# Reading a nanobody interface on a Hymenobacter alpha/beta hydrolase

A glutamate stood out at this site on the target, an alpha/beta hydrolase from Hymenobacter. It lay on a strand among largely hydrophobic neighbors and formed hydrogen bonds with the backbone of the starting nanobody's CDR2 loop.

Target sequence: MPDQHTTMVVASNDWGNMSYSLYQARVLATAGYRVLLFDYRGFGHSAAFAINPNQLYYPEFATDLGTALAEARRQSPRQRVGIIGFSMGTILGAKVAATTRCDFLITDSYLADPQALVAYYQRVRPERPLTLPADAATYTSVAPRVSCPWLFIAGTEDKAASPTDSLTTAHAARKGQRREVLVVPCGHLGDMEKLTEK

Starting nanobody: QVQLQESGGGLVQAGGSLRLSCAASGRTSEIDSMGWFRQAPGTEREFVAAIAGFFGFAYYADSVKGRFTISIDKAKNTVYLQMNSLKPEDTAVYYCAAVELLETPSIKYYWGQGTQVTVSS

Predicted structure:
């Protein structure tokens, strides 16, 4: 059925590791989804942009994701078009879904609190401190504004993106906001090998 | 509080099929994804399958993938487990579980009382 065709724009956590993004795309395509991949600025064939590898994300990456989402909608005007974000990409996906038409948001290893992630990495790898852009200070206002259907995939063993971030954010849904959590027994981003299309 | 009530267990020969049901009642707005765990004698309770009903995403333990299918009827708050090609090692008490939507630092479940599945060789 044409109304069952779904396009997912992938908000990757990948800083130049194309193999991981292609693996995620293959899993989703095998499950029957149309998948759109793109490179954030400063990566691949996209525009040049200075990247500090210790900075978690750049606000410019959300702009790039929003552009990719708009293009996917232009190419598939009669399909559902949404975002699937992984780890860092969940921050970008939520930011875009909060400000732009997005038919659904799926977050795998959702990060509700970037400051908590900085603290975690300070503890487990202090030789490479993680930094945040200034706009992270207002990130807590993002989730309340995401009103499209939102699926959280949360691993019980995830030490970097606590599964309670997903559960708490889903519980905070306001009237008219549909949020679901799929809890799986895996670590950070570990669920992709075990997803099964229903 | 939420009540989970399983049914559909029983005795079946190897290679056979069973369909488990679990109906959730009470304050069902306080739960999210539903699923199944199982526990064989002398073992720890292990995950079997879970489903996000609105999105239709399901997740399976490796030991049952391809043989078991989880589904949900959101209107009835009822989750099902279709178990095909059953093996003696599938013999266990099967527990329905629902994820609690509380403000806690850990994942907590509501549990059913369990239903026995026995697969004879």
């Amino acid at each position: 059925m044409p109304d069952q065709h779904t396009t997912m724009v992938v908000a990757s956590n990948d800083w130049g590791n194309m193999s991981y993004s292609l693996y995620q795309a293959r899993v989703l395509a095998t499950a029957g989804y149309r998948v759109l991949l793109f490179d954030y600025r400063g990566f691949g064939h996209s525009a040049a942009f200075a990247i500090n590898p210790n900075q978690l994300y750049y606000p410019e990456f959300a702009t790039d994701l929003g552009t990719a989402l708009a293009e996917a909608r232009r190419q598939s005007p009669r399909q559902r078009v949404g975002i699937i974000g992984f780890s860092m990409g969940t921050i970008l996906g939520a930011k875009v879904a909060a400000t732009t038409r997005c038919d659904f948001l799926i977050t795998d290893s959702y990060l509700a609190d970037p400051q908590a992630l900085v603290a975690y990495y300070q503890r487990v790898r202090p030789e490479r401190p993680l930094t945040l852009p200034a706009d992270a200070a207002t990130y807590t206002s993002v989730a309340p504004r995401v009103s499209c259907p939102w699926l959280f995939i949360a691993g019980t063993e995830d030490k970097a993106a606590s599964p309670t971030d997903s559960l708490t954010t889903a519980h905070a849904a306001r009237k008219g906001q549909r949020r679901e959590v799929l809890v799986v027994p895996c670590g950070h981003l570990g669920d992709m090998e075990k997803l099964t299309e229903k | 509080q939420v009540q989970l009530q399983e049914s559909g267990g029983g005795l079946v020969q190897a290679g056979g099929s069973l369909r488990l049901s679990c109906a959730a009642s009470g304050r069902t707005s306080e739960i999210d994804s539903m699923g199944w765990f199982r526990q064989a004698p002398g073992t720890e309770r292990e995950f079997v399958a879970a489903i996000a009903g609105f999105f239709g995403f399901a997740y399976y333990a490796d030991s049952v993938k391809g043989r078991f299918t989880i589904s949900i009827d959101k209107a009835k708050n009822t989750v099902y487990l279709q178990m095909n090609s059953l093996k003696p090692e599938d013999t266990a008490v099967y527990y329905c579980a629902a994820v609690e939507l509380l403000e806690t630092p850990s994942i907590k479940y509501y549990w059913g009382q369990g239903t026995q599945v026995t697969v004879s060789s």

Numbering ran sequentially along each chain, without an antibody scheme, making that target glutamate Glu180. All structures and binding outcomes here were predictions from modeled interfaces, and none was measured. Each variant placed one binder mutation in the parent, meaning the best design up to that point.

## CDR3 and CDR2 along the Glu180 strand

With I107P, binding was expected to fall far below that of the parent. In CDR3, Ile107 had rested against target Pro163, Leu167 and Val183, whereas the proline variant could not be placed reliably. Proline probably both removed useful hydrophobic bulk and constrained the loop, and the starting design remained the parent.

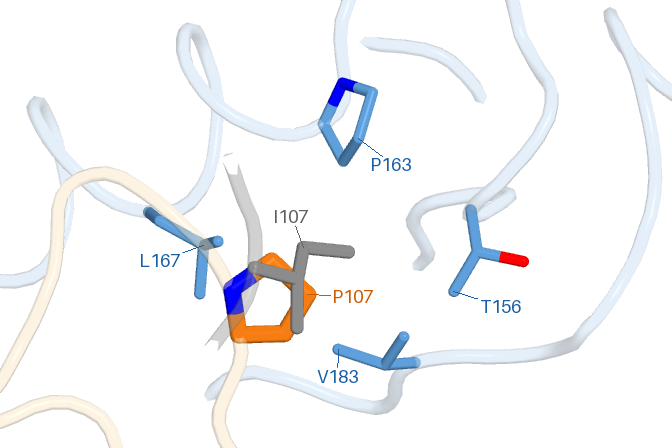
I107P, with the old side chain in gray, the new one in orange, and target Thr156, Pro163, Leu167 and Val183 in blue. These views use one predicted model apiece and draw its polar contacts as dashes; the text follows the consensus of the predictions, so the two can differ.

The F54D variant was judged about equal to the parent in predicted binding. Phe54 in CDR2 had touched target Pro149 and Arg178 and made a backbone hydrogen bond to Glu180. Aspartate found no lasting partner, and the binder adopted a different pose. The contacts did not explain why this cost so little. Phe54 was retained.

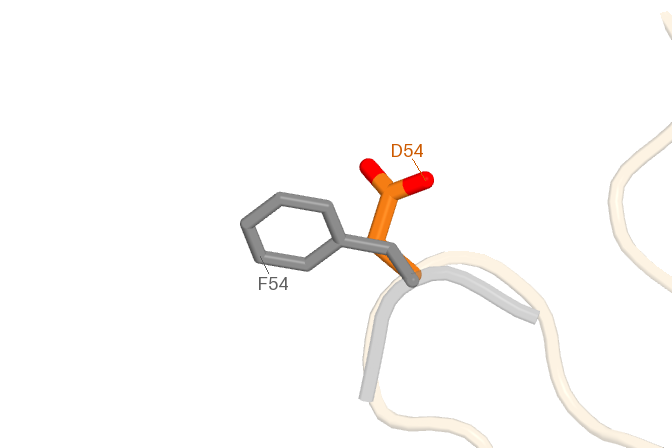
F54D, with the old binder laid onto the new pose and no target residue near enough to draw.

For the V99Q variant, the computed strength of binding grew. Val99 in CDR3 had leaned on target Val183; glutamine kept that contact and added a hydrogen bond to its backbone. The pose shifted, bringing binder Phe55, Phe57 and Leu101 against target Phe104, Leu28 and Val181, respectively. A longer side chain ending in an amide seemed well suited to reaching the strand's backbone. This variant became the parent.

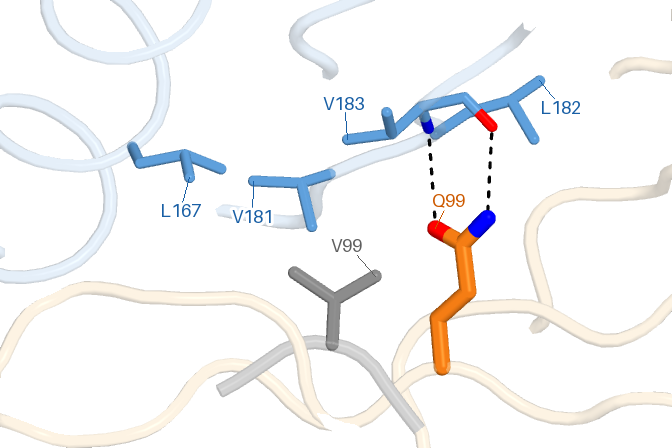
V99Q beside target Leu167, Val181, Leu182 and Val183.

## CDR1 beside target Val181

The D32S mutant was predicted to bind less avidly than the parent. Asp32 in CDR1 had nestled against target Glu180 and Val181 and hydrogen-bonded to the Val181 backbone. Serine preserved the bond but not the packing. Although new contacts appeared elsewhere, binder Gln99 lost its hold on target Val183, suggesting that the shorter residue seated the nanobody less well along the strand.

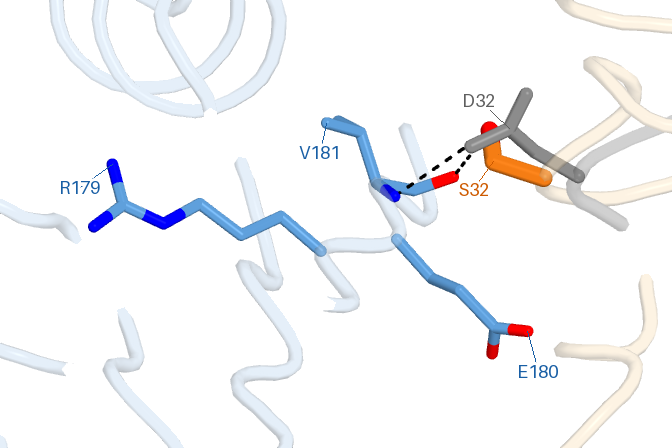
D32S beside target Arg179, Glu180 and Val181.

Swapped into the parent, S33G impaired modeled binding. Both serine and glycine merely grazed target Val181 and Leu182, but binder Asp32 and Leu101 stopped packing against Val181, and gains elsewhere did not compensate. Glycine's extra backbone freedom may have loosened CDR1.

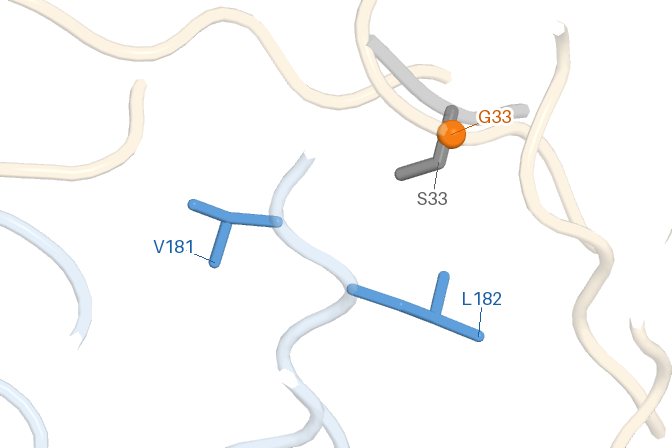
S33G near target Val181 and Leu182.

## CDR3 near target His171 and Val183

The predicted binding verdict for E103T was much worse. This CDR3 position lay against His171, on a target helix, both before and after the mutation, so the contacts left the drop unexplained. Glutamate's charge or length may have mattered, or threonine's branching may have strained the loop.

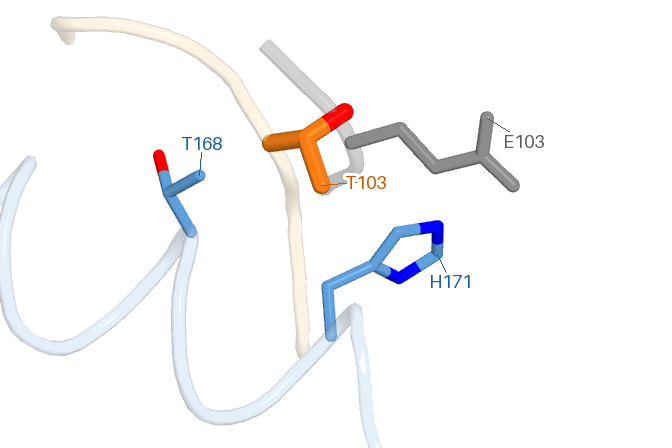
E103T near target Thr168 and His171, with the old binder laid onto the new pose.

Once Y109I was introduced, binding was expected to decrease relative to the parent. Tyr109 in CDR3 had only brushed target Val183, and isoleucine made no consistent contact, although binder Lys65 gained contacts with target Glu193 and Lys194. The aromatic ring perhaps supported the shape of CDR3. The parent still carried V99Q alone.

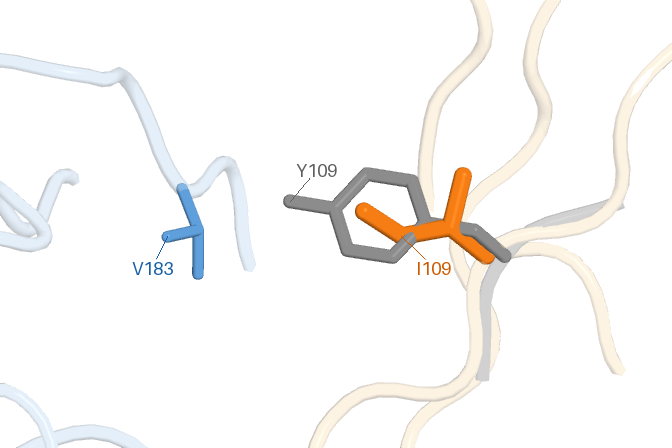
Y109I near target Val183.

## CDR2 and CDR1 around target Glu180

Compared with the parent, the G53V variant was judged better in predicted binding. Gly53 in CDR2 had formed a backbone hydrogen bond to target Glu180, while valine only skimmed that residue in this model. The contacts therefore did not account for the gain. One possibility was that replacing flexible glycine steadied the loop. G53V joined V99Q in the parent.

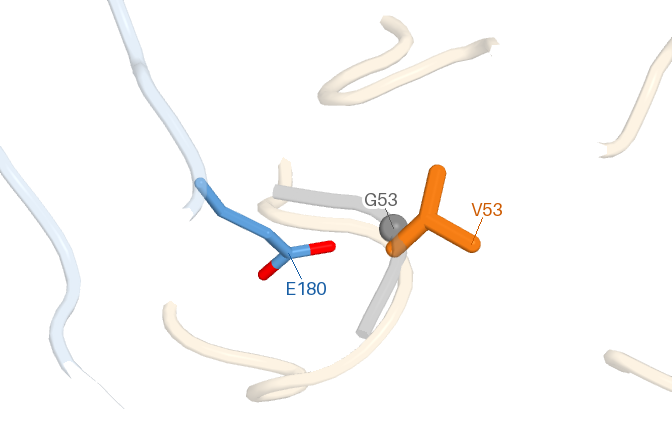
G53V beside target Glu180.

For the S33H variant, modeled binding strength shrank sharply. In the current parent, Ser33 of CDR1 sat against target Leu182; with histidine, no dependable binding arrangement emerged. Taken with the glycine result, this suggested a tight space that favored a small side chain but could not hold a ring.

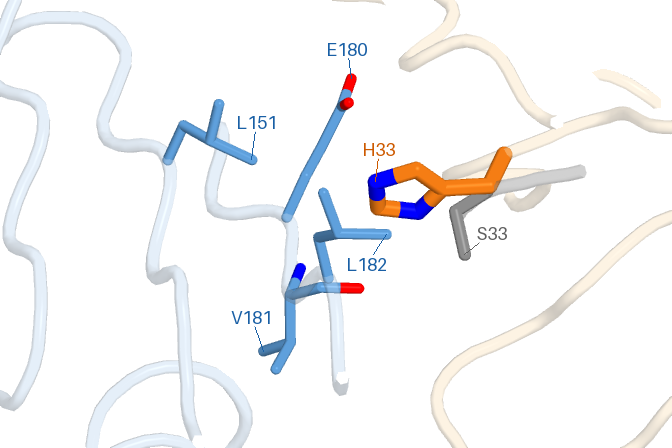
S33H with target Leu151, Glu180, Val181 and Leu182.

The F54K mutant was expected to bind far less avidly than the parent. Binder Phe54 had lain against target Arg178 and Glu180. Lysine kept the packing and backbone hydrogen bond with Glu180 but lost Arg178, while binder Asp32 and Phe55 let go of target Val181 and Phe104, respectively. Repulsion between lysine and target Arg178 was a plausible cause, consistent with negatively charged aspartate having been tolerated earlier.

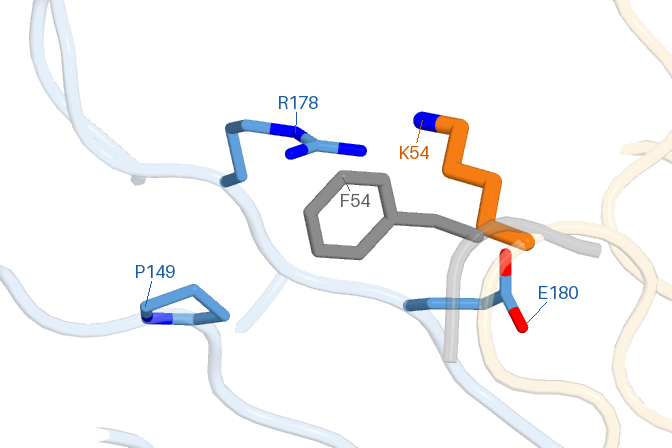
F54K with target Pro149, Arg178 and Glu180.

Placed in the parent, F54W boosted predicted binding. Tryptophan preserved the Arg178 contact and the backbone hydrogen bond to Glu180 on the target, and traded packing against Glu180 for packing against Pro149. Its broad ring probably spanned the proline and arginine better, since both can stack against aromatic faces. F54W was carried forward alongside G53V and V99Q.

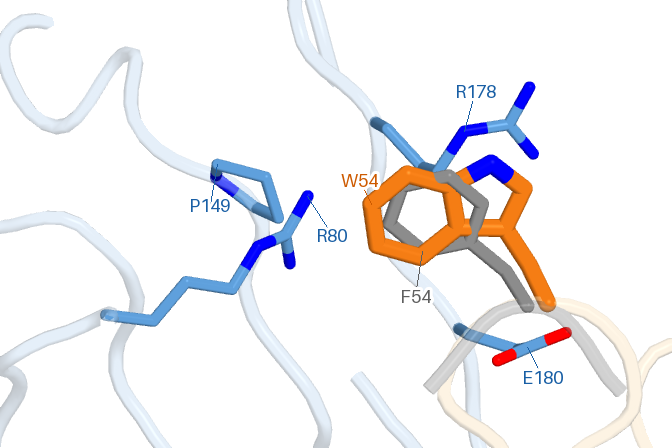
F54W with target Arg80, Pro149, Arg178 and Glu180.

For D32W, the computed verdict was greatly worsened binding. Tryptophan in CDR1 still touched target Glu180 and Val181 and also reached Ala170, but aspartate's hydrogen bond to the Val181 backbone vanished. Binder Ser33 and Ala50 lost target Leu182, and framework Phe47 lost target Val184. With serine also disfavored, the position appeared to need aspartate's combination of compact packing and hydrogen bonding.

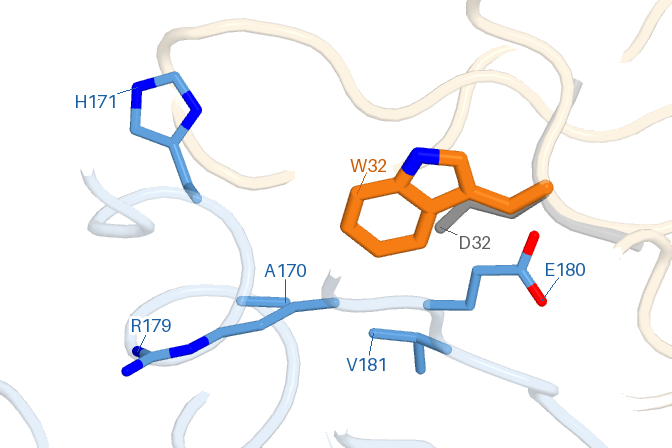
D32W among target Ala170, His171, Arg179, Glu180 and Val181.

With I31K in place, binding was expected to drop below that of the parent. Ile31 in CDR1 had scarcely met target Glu180, and lysine made only glancing contacts along the strand and neighboring helix. Binder Glu30 gained a salt bridge to target Arg178, but binder Asp32 lost its packing and hydrogen bond. The new ion pair apparently could not replace that grip on the strand.

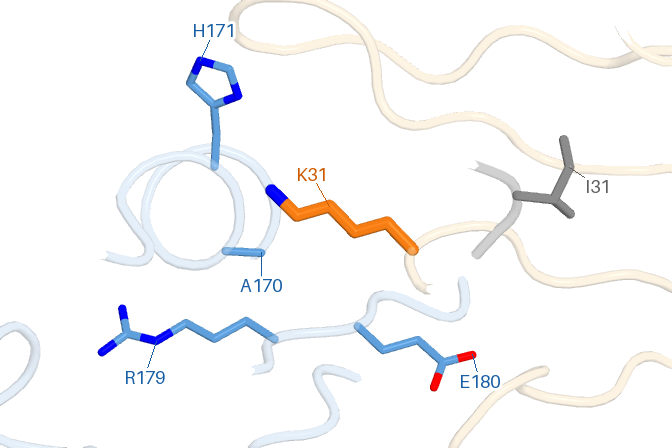
I31K near target Ala170, His171, Arg179 and Glu180, with the old binder laid onto the new pose.

## From the CDR2 turn toward target Leu182

Set against the parent, the G56P variant was judged far worse in modeled binding. Gly56 in CDR2 had no persistent partner, whereas proline made a backbone hydrogen bond to target Tyr33. Binder Trp54 and Phe55 gained contacts too, yet binder Asp32, Ser33 and Phe47 lost packing against target Val181, Leu182 and Val184, respectively. Rigid proline likely reshaped the turn at the expense of the fit along the strand.

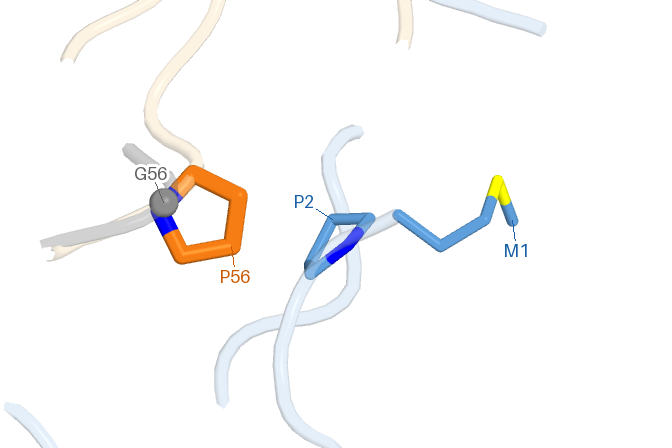
G56P near target Met1 and Pro2.

For the S33R variant, predicted binding strength fell steeply. Binder Ser33 had been tucked against target Leu182, and the arginine variant gave no trustworthy placement. As with histidine, crowding was the likely explanation, perhaps compounded by putting a charge beside a hydrophobic residue.

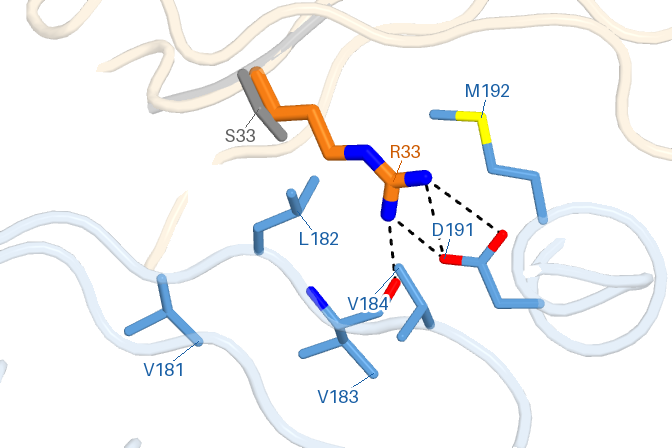
S33R with target Val181, Leu182, Val183, Val184, Asp191 and Met192.

The Y59F mutant was predicted to hold the target less tightly than the parent. Tyr59 in CDR2 had contacted target Ile153, Leu182 and Val184. Phenylalanine kept the first two but exchanged Val184 for target Asp191, Lys194 and Leu195. Although no hydrogen bond to the target was seen for it, the tyrosine hydroxyl may have helped position the ring or suited the nearby charges. Tyr59 stayed.

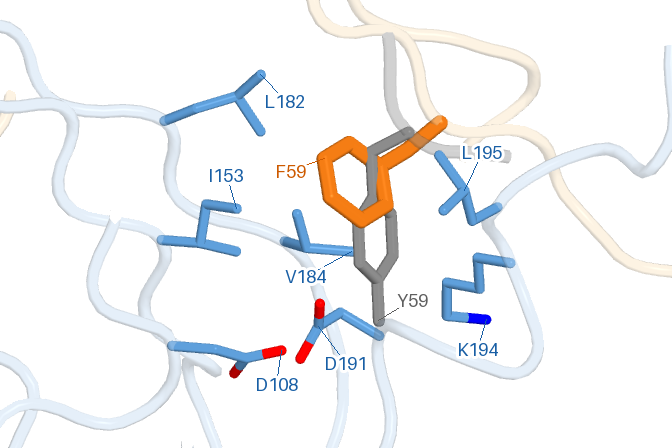
Y59F among target Ile153, Leu182, Val184, Asp191, Lys194 and Leu195.

## The interface as a whole

The best design combined G53V, F54W and V99Q. It was predicted to bind far better than the starting nanobody, and its interface was modeled with confidence.

Final nanobody: QVQLQESGGGLVQAGGSLRLSCAASGRTSEIDSMGWFRQAPGTEREFVAAIAVWFGFAYYADSVKGRFTISIDKAKNTVYLQMNSLKPEDTAVYYCAAQELLETPSIKYYWGQGTQVTVSS

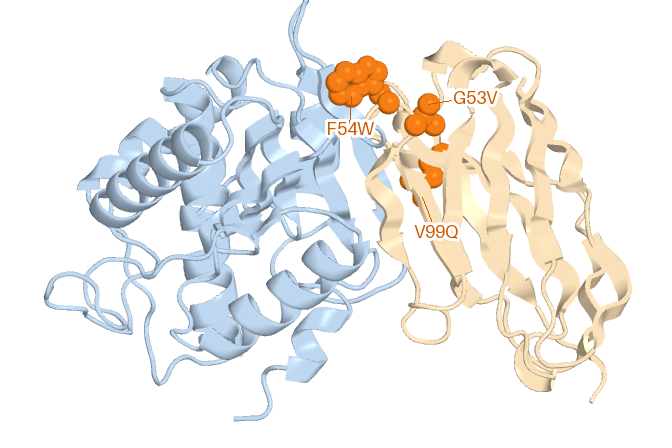
The whole final complex, with the target in pale blue, the binder in pale orange, and the G53V, F54W and V99Q side chains as orange spheres.

Above all, the predictions favored a binder that gripped the target strand from Glu180 to Val183. Binder Asp32 and Gln99 supplied polar side chains that reached its backbone, while the backbones of binder Val53, Trp54 and Phe55 all bonded to Glu180 in the final model.

Around that strand, the favored design relied mainly on aromatic and aliphatic side chains. Binder Trp54 covered target Pro149 and Arg178, binder Phe55 and Phe57 occupied the hydrophobic surface around target Leu151, and binder Leu101, Pro105 and Ile107 met the target helix at Leu167. Of these, only positions 54 and 107 were varied. The models also preferred keeping the binder's small Ser33 and flexible Gly56, along with Ile31, Tyr59, Glu103 and Tyr109.

The predictions argued against proline at binder positions 56 and 107, lysine at 31 and 54, and either enlarging or trimming the side chains at 32 and 33. They favored preserving the fit along the strand over collecting new contacts elsewhere.